Biochemist: The target is a DUF2958 domain-containing protein from Pseudomonadota, possibly just one domain of it: METLTAPHPTIAHLFDADEWSQLLMNGRIANRVHTDPVPVVKPFTPHADWVWLVAEIHPEDGDTAMGLIDNGQGFPVKGYFRLSDITDPSKPPVYKDLNFHLRPKRPLSEHYADAVKAGAITI

The starting binder is a nanobody: QLQLVESGGGLVQAGGSLRLSCTASGSTTTMGWFRQGPGKEREFVASIDVSGGATYYVDSVKGRFTISRDNAKNTLYLQMNSLKSEDTAVYYCAAKDADNPHRFTHWGKGTRVTVSS

Modelled complex:
């Protein structure tokens, strides 16, 4: 089993080293017990209205993420998505919200409840 | 209702520089520049957040374009250096809606930039 100490180059711009380590740890803990992690990074697309909150990354592949998904159509979803899929070169470029670390730290469940009520991720 | 008015477009030689301005009629949150070349979809160029000053650029303009804002004048700028023919487009100023923090919902009419070889 190879240790995932760095993200794949195509997704690396979304994570600082501390964020990557935290997301893998969240994924490891979630394999063992019920968790409600604080989202760590917020990828987004400026033109296409997609926003994600990333709370866990599966340590097995370094690619399967868990969090919130908002495609701008009023129905944000809690679930899984592939980091390689959202950064596919055929899709609009995905950027990292550089100010997300300045926002209040709240569990994913609270962000999800707010997002359902508002029809969009509100952080 | 928020109004955005661009200025500063024109004809410029490749390698040259141009500064675009966008004056907003009121308070804004995130503002940005988009462009639409002939026969192409509108694409993101750059944006700047209101509070932390974080800036984002499409890769093709990084190192050549600089976005900035003057909050006292409610004015957004795009300094465009080392211009290339592929930068030819109508450039649009945009701002996000306070009620929808992810969407650029306020748009100017655009200012044309033509880069000649």
């Amino acid at each position: 089993m190879e240790t995932l100490t760095a993200p794949h180059p195509t997704i690396a711009h979304l994570f600082d080293a501390d964020e990557w380590s935290q997301l893998l740890m969240n994924g490891r803990i979630a394999n063992r017990v019920h968790t409600d992690p604080v989202p760590v990074v917020k990828p987004f697309t400026p033109h296409a209205d997609w926003v994600w909150l990333v709370a866990e990354i599966h340590p097995e592949d370094g690619d399967t993420a868990m969090g919130l998904i908002d495609n701008g159509q009023g129905f944000p979803v809690k679930g899984y998505f592939r980091l390689s899929d959202i950064t596919d070169p055929s899709k609009p470029p995905v950027y990292k919200d550089l100010n997300f670390h300045l926002r209040p730290k709240r569990p994913l469940s609270e962000h999800y409840a707010d997002a359902v009520k508002a029809g969009a991720i509100t952080i | 209702q928020l109004q955005l008015v661009e200025s500063g477009g024109g004809l410029v030689q490749a390698g040259g520089s141009l500064r675009l301005s966008c004056t907003a009629s009121g308070s804004t949150t995130t503002m940005g520049w988009f462009r639409q070349g002939p026969g192409k979809e509108r694409e993101f160029v750059a944006s700047i957040d209101v509070s932390g000053g974080a800036t984002y650029y499409v890769d093709s303009v990084k190192g050549r374009f600089t976005i900035s804002r003057d909050n006292a004048k409610n004015t957004l700028y795009l300094q465009m250096n080392s211009l290339k023919s592929e930068d030819t487009a109508v450039y649009y100023c945009a701002a996000k809606d306070a009620d929808n923090p992810h969407r650029f919902t306020h748009w100017g009419k655009g200012t044309r930039v033509t880069v000649s070889s």

Where do they meet?

Structural biologist: On a patch of target strands and loops. Binder Tyr56 lies against target Phe44, Tyr95, Asp97 and Leu98, while binder Phe34, Phe44 and Phe104 gather around target Pro46 and His47. Binder His102 and Arg103 reach target Val51 and Asp49, respectively. Numbering runs sequentially along each chain, without an antibody scheme. Every structure here, and every gain, loss or unchanged result, is a computational estimate rather than a measurement.

Biochemist: Each mutant is compared with the parent sequence, meaning the best binder so far. What does A54F do?

Structural biologist: Binder Ala54 only grazes target Leu98 and Asn99. The mutant scores far below the parent sequence and has no reliable pose. There may be too little room for a phenyl ring.

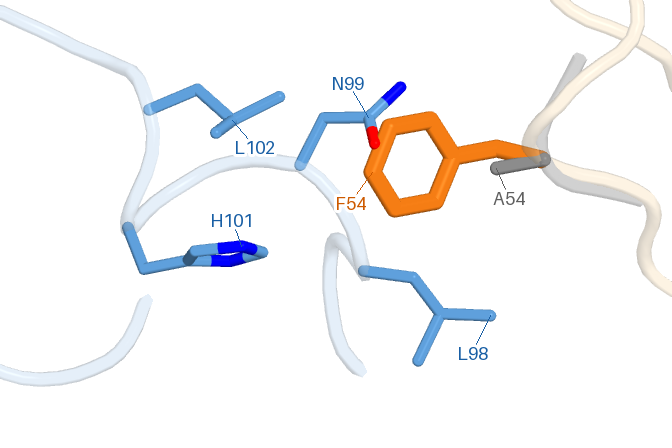
A54F overlaid on the parent pose near target Leu98 and Asn99, with the old side chain gray, the new one orange and target residues blue. Dashes in these pictures mark polar contacts in a single prediction; some don't hold up in repeat predictions, and the text doesn't count them.

Biochemist: What about G52S/H102A/R103Y?

Structural biologist: Binder Gly52 has no lasting contact. His102 rests on target Val51 and Ile121, hydrogen-bonding to the latter's backbone, and Arg103 makes a salt bridge with target Asp49 and a hydrogen bond to the Gly72 backbone. Computed binding goes down sharply, leaving the placement uncertain. Lost polar contacts could be responsible, but no single swap can be blamed.

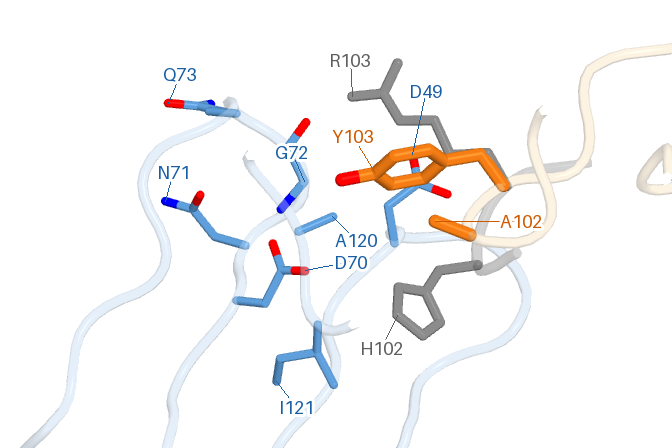
R103Y and H102A overlaid near target Asp49, Gly72 and Ile121.

Biochemist: And Y56H?

Structural biologist: Besides covering the patch around target Phe44 and Tyr95, binder Tyr56 hydrogen-bonds to the backbone of target Leu98. Histidine is predicted to weaken binding greatly, and no dependable complex emerges. Its smaller, more polar ring probably cannot supply both the packing and the bond.

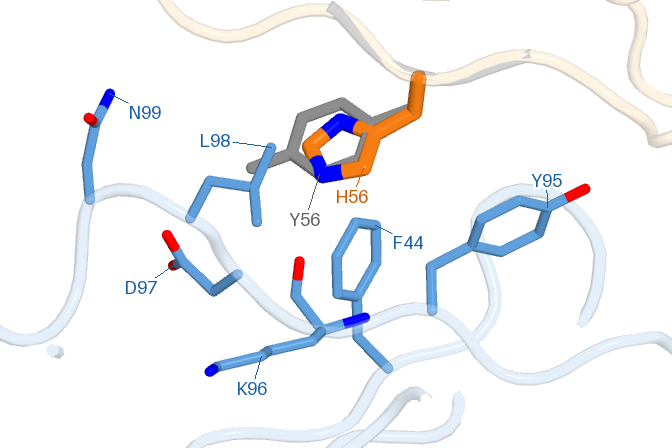
Y56H overlaid among target Phe44, Tyr95 and Leu98.

Biochemist: How does F104V fare?

Structural biologist: Binder Phe104 leans on target Pro46. This mutant scores far lower, without a settled pose. Aromatic faces pair well with proline rings, and valine may be too short to substitute.

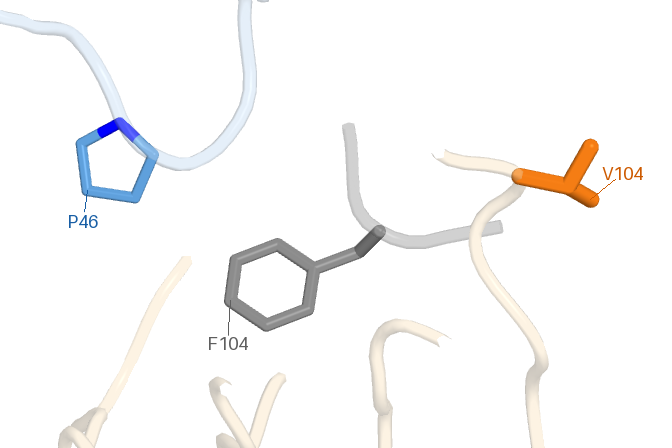
F104V overlaid beside target Pro46.

Biochemist: What happens with R103G?

Structural biologist: It removes the binder side chain that engages target Asp49 and Gly72. The swap is expected to reduce affinity severely, and the binding mode becomes unclear. Losing the charge pair is a likely cause, though glycine may also loosen the loop.

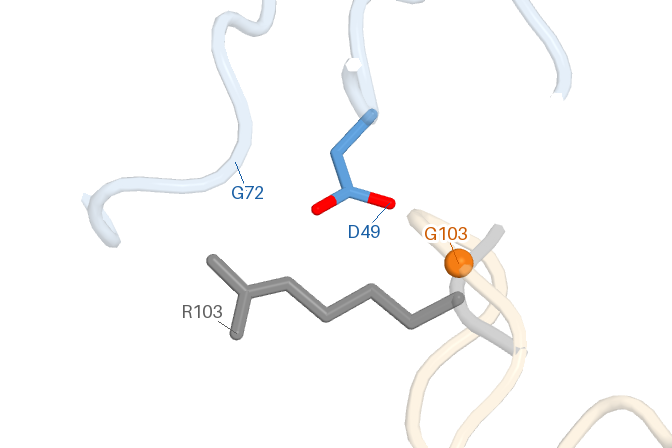
R103G overlaid near target Asp49 and Gly72.

Biochemist: And G52Y?

Structural biologist: Binder Gly52 has no regular partner on the target. With tyrosine, computed binding is essentially unchanged, so the parent sequence stays. The ring does settle against target Asn99 and Leu102, but that extra contact apparently brings little net benefit.

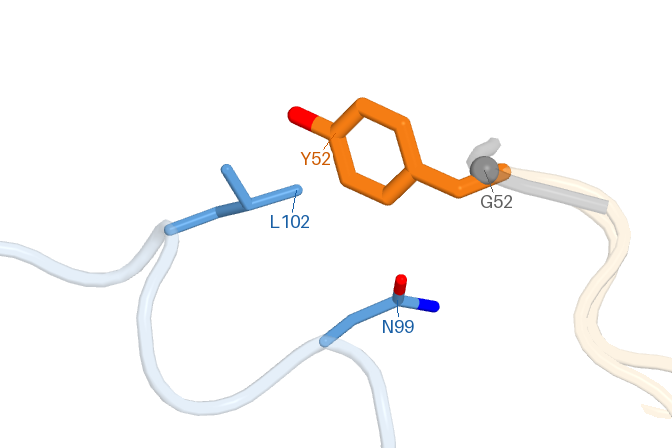
G52Y beside target Asn99 and Leu102.

Biochemist: What does A54S do?

Structural biologist: The binder's Ala54 methyl sits at the edge of target Leu98 and Asn99. Serine is predicted to weaken binding greatly, with no trustworthy pose. Since it adds little bulk, the cost may come from putting a hydroxyl beside a leucine.

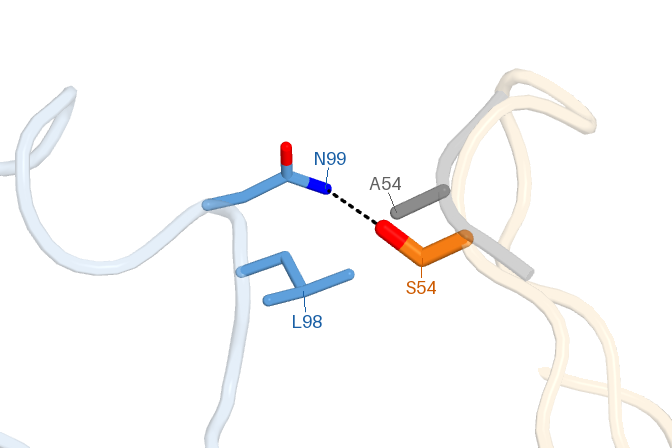
A54S beside target Leu98 and Asn99.

Biochemist: How about D49H/Y56E/R103H?

Structural biologist: Binder Asp49 hydrogen-bonds to target Asn99, Tyr56 covers the target's aromatic patch, and Arg103 pairs with the target's own Asp49. The mutant scores far below the parent sequence and cannot be placed reliably. It plausibly disrupts all these contacts, though their shares cannot be separated.

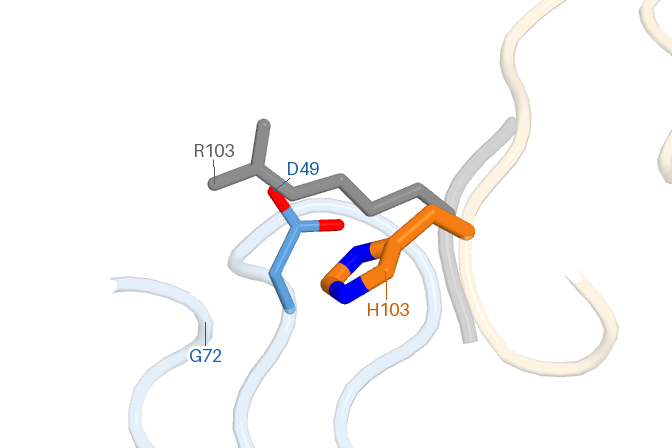
R103H overlaid near target Asp49 and Gly72.

Biochemist: And G52D?

Structural biologist: Again, the binder's glycine has no stable contact to lose. Computed binding goes down steeply, and the pose is unresolved. The contacts don't explain this, but since tyrosine is tolerated, charge seems a likelier cause than size.

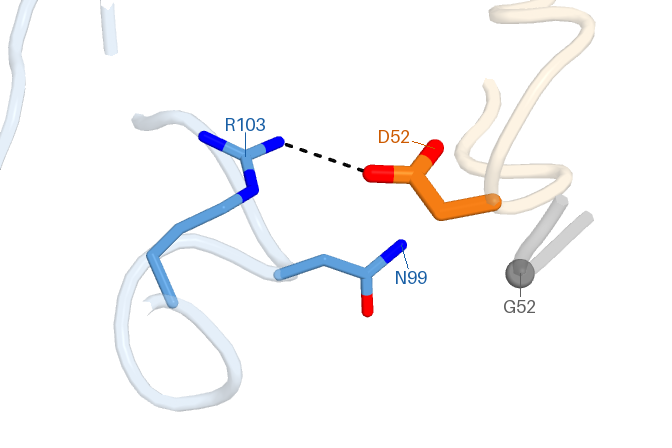
G52D near target Asn99 and Arg103.

Biochemist: What about P101I?

Structural biologist: Binder Pro101 just brushes target Ile121. The swap is expected to enhance affinity, and this mutant becomes the parent sequence. Ile101 lightly touches target Lys42, Ile121, Thr122 and Ile123. A branched hydrophobic side chain may suit the target's isoleucine-rich tail, or removing proline may let the loop adjust.

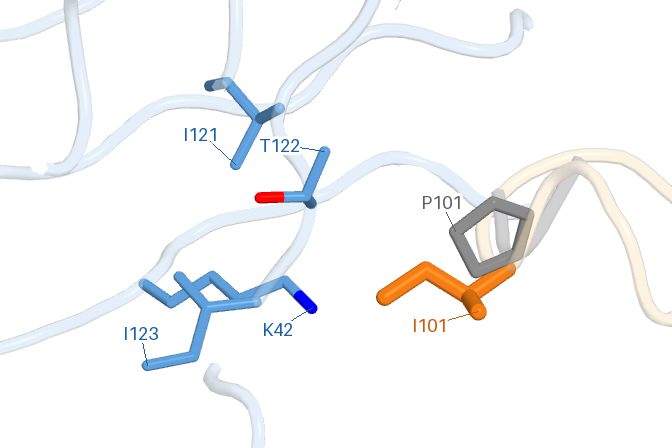
P101I beside target Lys42, Ile121, Thr122 and Ile123.

Biochemist: On that background, what does A54D do?

Structural biologist: Binder Ala54 now sits snugly against target Leu98. Aspartate scores far below it, with no convincing pose. Together with phenylalanine and serine, this suggests that the position needs something both small and nonpolar.

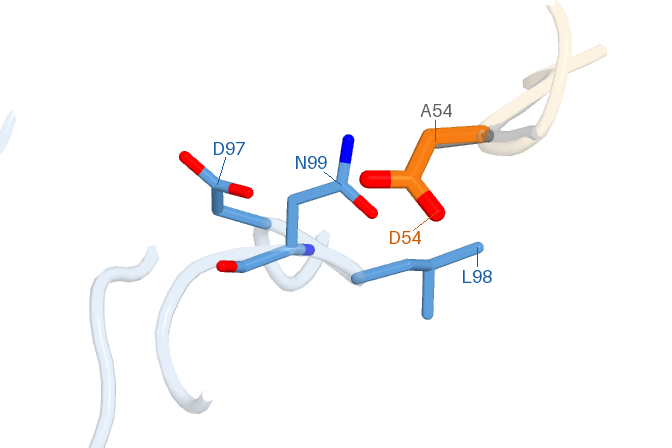
A54D overlaid near target Asp97, Leu98 and Asn99.

Biochemist: And Y56N/I101T/F104R?

Structural biologist: Binder Tyr56 holds the aromatic patch, Ile101 skims the target's tail, and Phe104 now only grazes target Pro46. The combination is predicted to weaken binding drastically, leaving no clear arrangement. Each swap increases polarity, so together they may give up too much hydrophobic packing.

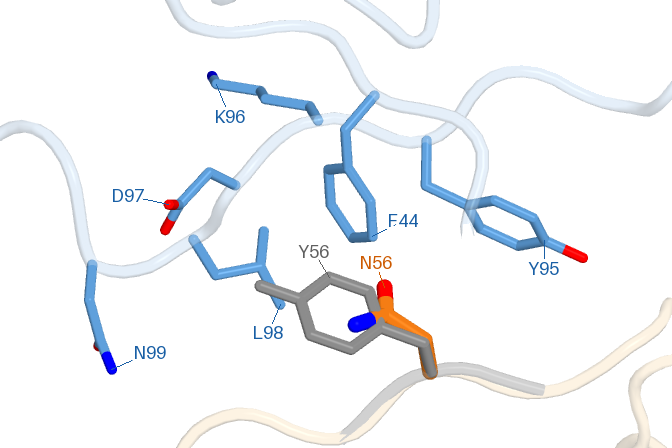
Y56N overlaid among target Phe44, Tyr95 and Leu98.

Biochemist: How does Y56V compare?

Structural biologist: The binder's tyrosine spans target Phe44, Tyr95, Asp97 and Leu98. With valine, computed binding goes far down and the pose is uncertain. Hydrophobicity alone seems insufficient without the ring's reach and its hydroxyl.

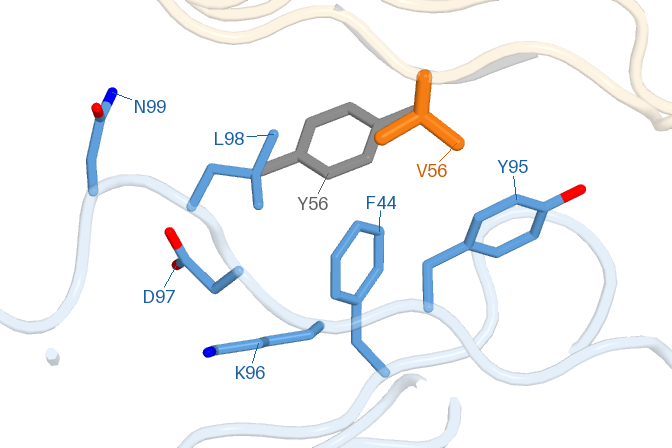
Y56V overlaid among target Phe44, Tyr95 and Leu98.

Biochemist: What about D49A?

Structural biologist: Binder Asp49 accepts a hydrogen bond from target Asn99. Alanine is expected to reduce affinity greatly, and gives no well-defined complex. A methyl cannot accept that bond, which suggests the polar link matters.

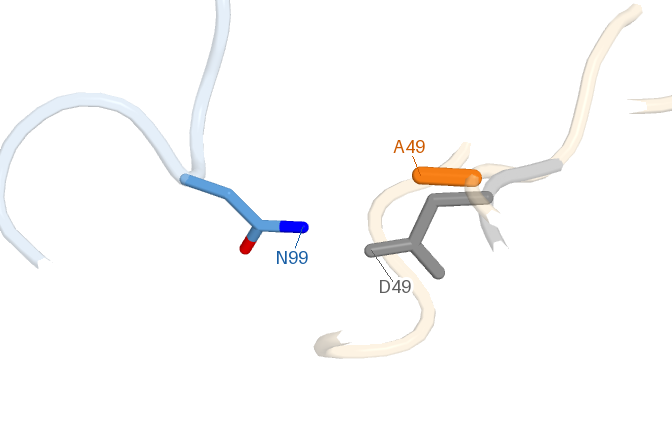
D49A overlaid beside target Asn99.

Biochemist: And R103S?

Structural biologist: Binder Arg103 still lies against target Asp49 in a salt bridge. The mutant scores far below the parent sequence, with its placement in doubt. Like glycine, serine lacks the length and positive charge that this acidic spot appears to need.

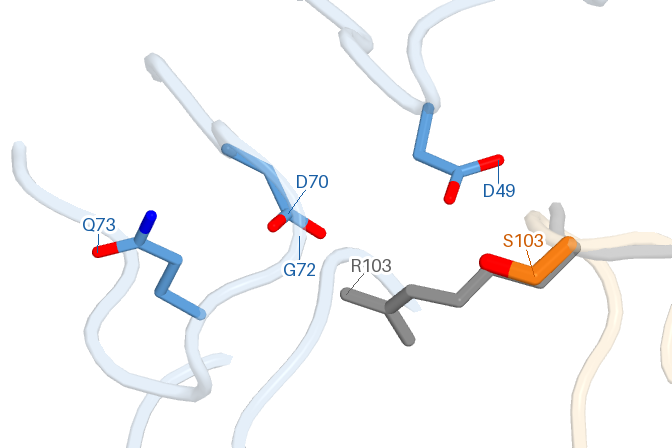
R103S overlaid near target Asp49, Asp70 and Gly72.

Biochemist: What happens with D49H/H102V/R103Q?

Structural biologist: Binder Asp49 bonds to target Asn99, His102 meets target Val51 and the Ile121 backbone, and Arg103 supplies the salt bridge. Computed binding goes down heavily, and no reliable pose remains. The combined loss of polar partners is a plausible reason.

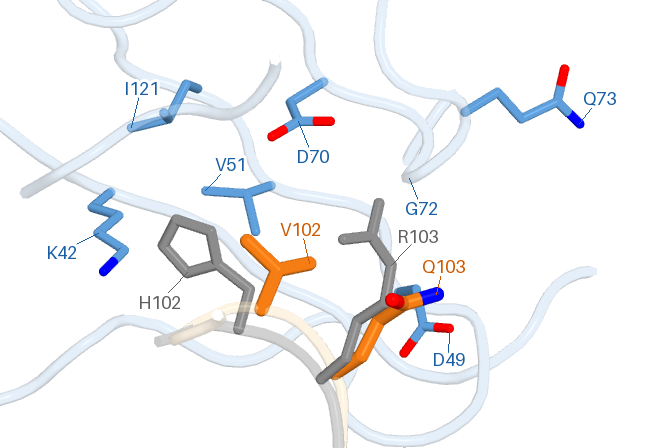
H102V and R103Q overlaid near target Asp49, Val51 and Ile121.

Biochemist: And H102N?

Structural biologist: Binder His102 rests on target Val51 and bonds to the Ile121 backbone. Asparagine is predicted to strengthen binding, so it joins Ile101 in the parent sequence. It keeps both contacts and adds hydrogen bonds to target Lys42 and the Ile123 backbone. Elsewhere, binder Phe34 gains contact with target Pro46. A compact amide, able to donate and accept at once, probably matches these polar groups better than the ring does.

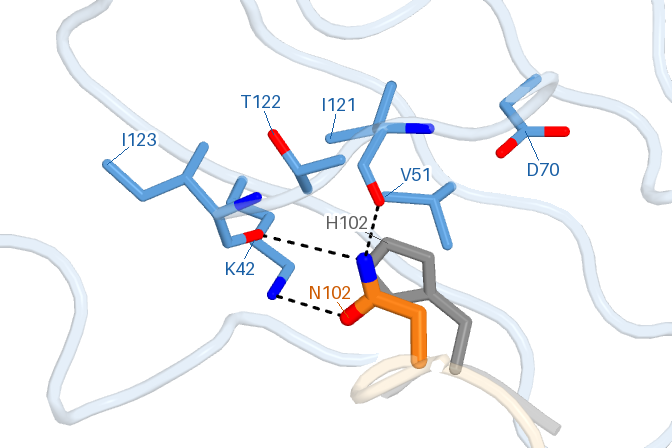
H102N among target Lys42, Val51, Ile121 and Ile123.

Biochemist: How does Y56M fare?

Structural biologist: Binder Tyr56 contacts target Phe44, Tyr95 and Leu98, retaining its bond to that backbone. Methionine scores far below it and yields no firm pose. Even a long, flexible hydrophobe apparently cannot replace a flat ring tipped with a hydroxyl.

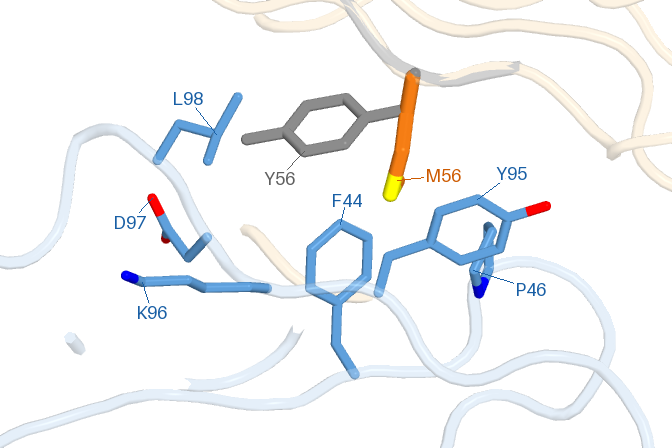
Y56M overlaid among target Phe44, Tyr95 and Leu98.

Biochemist: What about T30S/D49E/A98E?

Structural biologist: Binder Thr30 and Ala98 have no persistent target contacts, while Asp49 bonds to target Asn99. Computed binding goes up, and all three swaps are kept. Binder Ser30 and Glu98 also lack steady partners. Glu49 preserves the Asn99 bond despite lying near the like charge of target Asp97. Its longer reach might improve the bond's geometry, but no swap is isolated here, so the credit is uncertain.

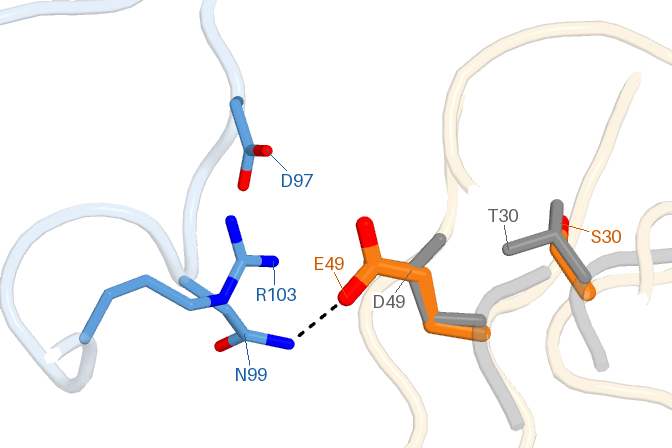
D49E and T30S, shown with target Asp97, Asn99 and Arg103.

Biochemist: Which design ranks highest overall?

Structural biologist: The one carrying T30S/D49E/A98E/P101I/H102N, which scores far above the start and has a confidently predicted interface: QLQLVESGGGLVQAGGSLRLSCTASGSTTSMGWFRQGPGKEREFVASIEVSGGATYYVDSVKGRFTISRDNAKNTLYLQMNSLKSEDTAVYYCAAKDEDNINRFTHWGKGTRVTVSS

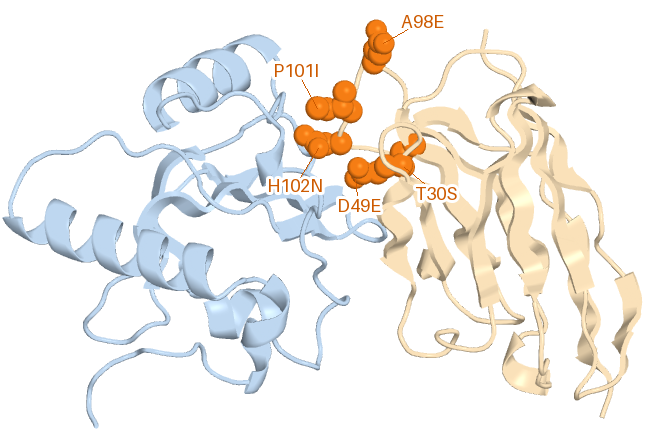
The whole final complex, with the target pale blue, the binder pale orange and side chains that differ from the start as orange spheres.

Biochemist: So what does this target want from a binder?

Structural biologist: The predictions favor tyrosine at binder position 56, covering target Phe44, Tyr95 and Leu98, with a small, nonpolar alanine at 54. They favor arginine at 103, which in the final model forms its salt bridge with target Asp70 and bonds to the backbone of target Asp49. Binder Asn102 provides an amide for target Lys42 and the tail's backbone, while Ile101 lies against target Thr122 and Ile123. A carboxylate at binder 49 serves target Asn99, and binder Phe34 and Phe44 enclose target Pro46.

On the binder, the predictions argue against bulk or polarity at 54, aspartate at 52, alanine at 49, short neutral residues at 103 and every replacement tried for Tyr56. They also favor phenylalanine over valine at 104, so even a position with modest target contact deserves caution.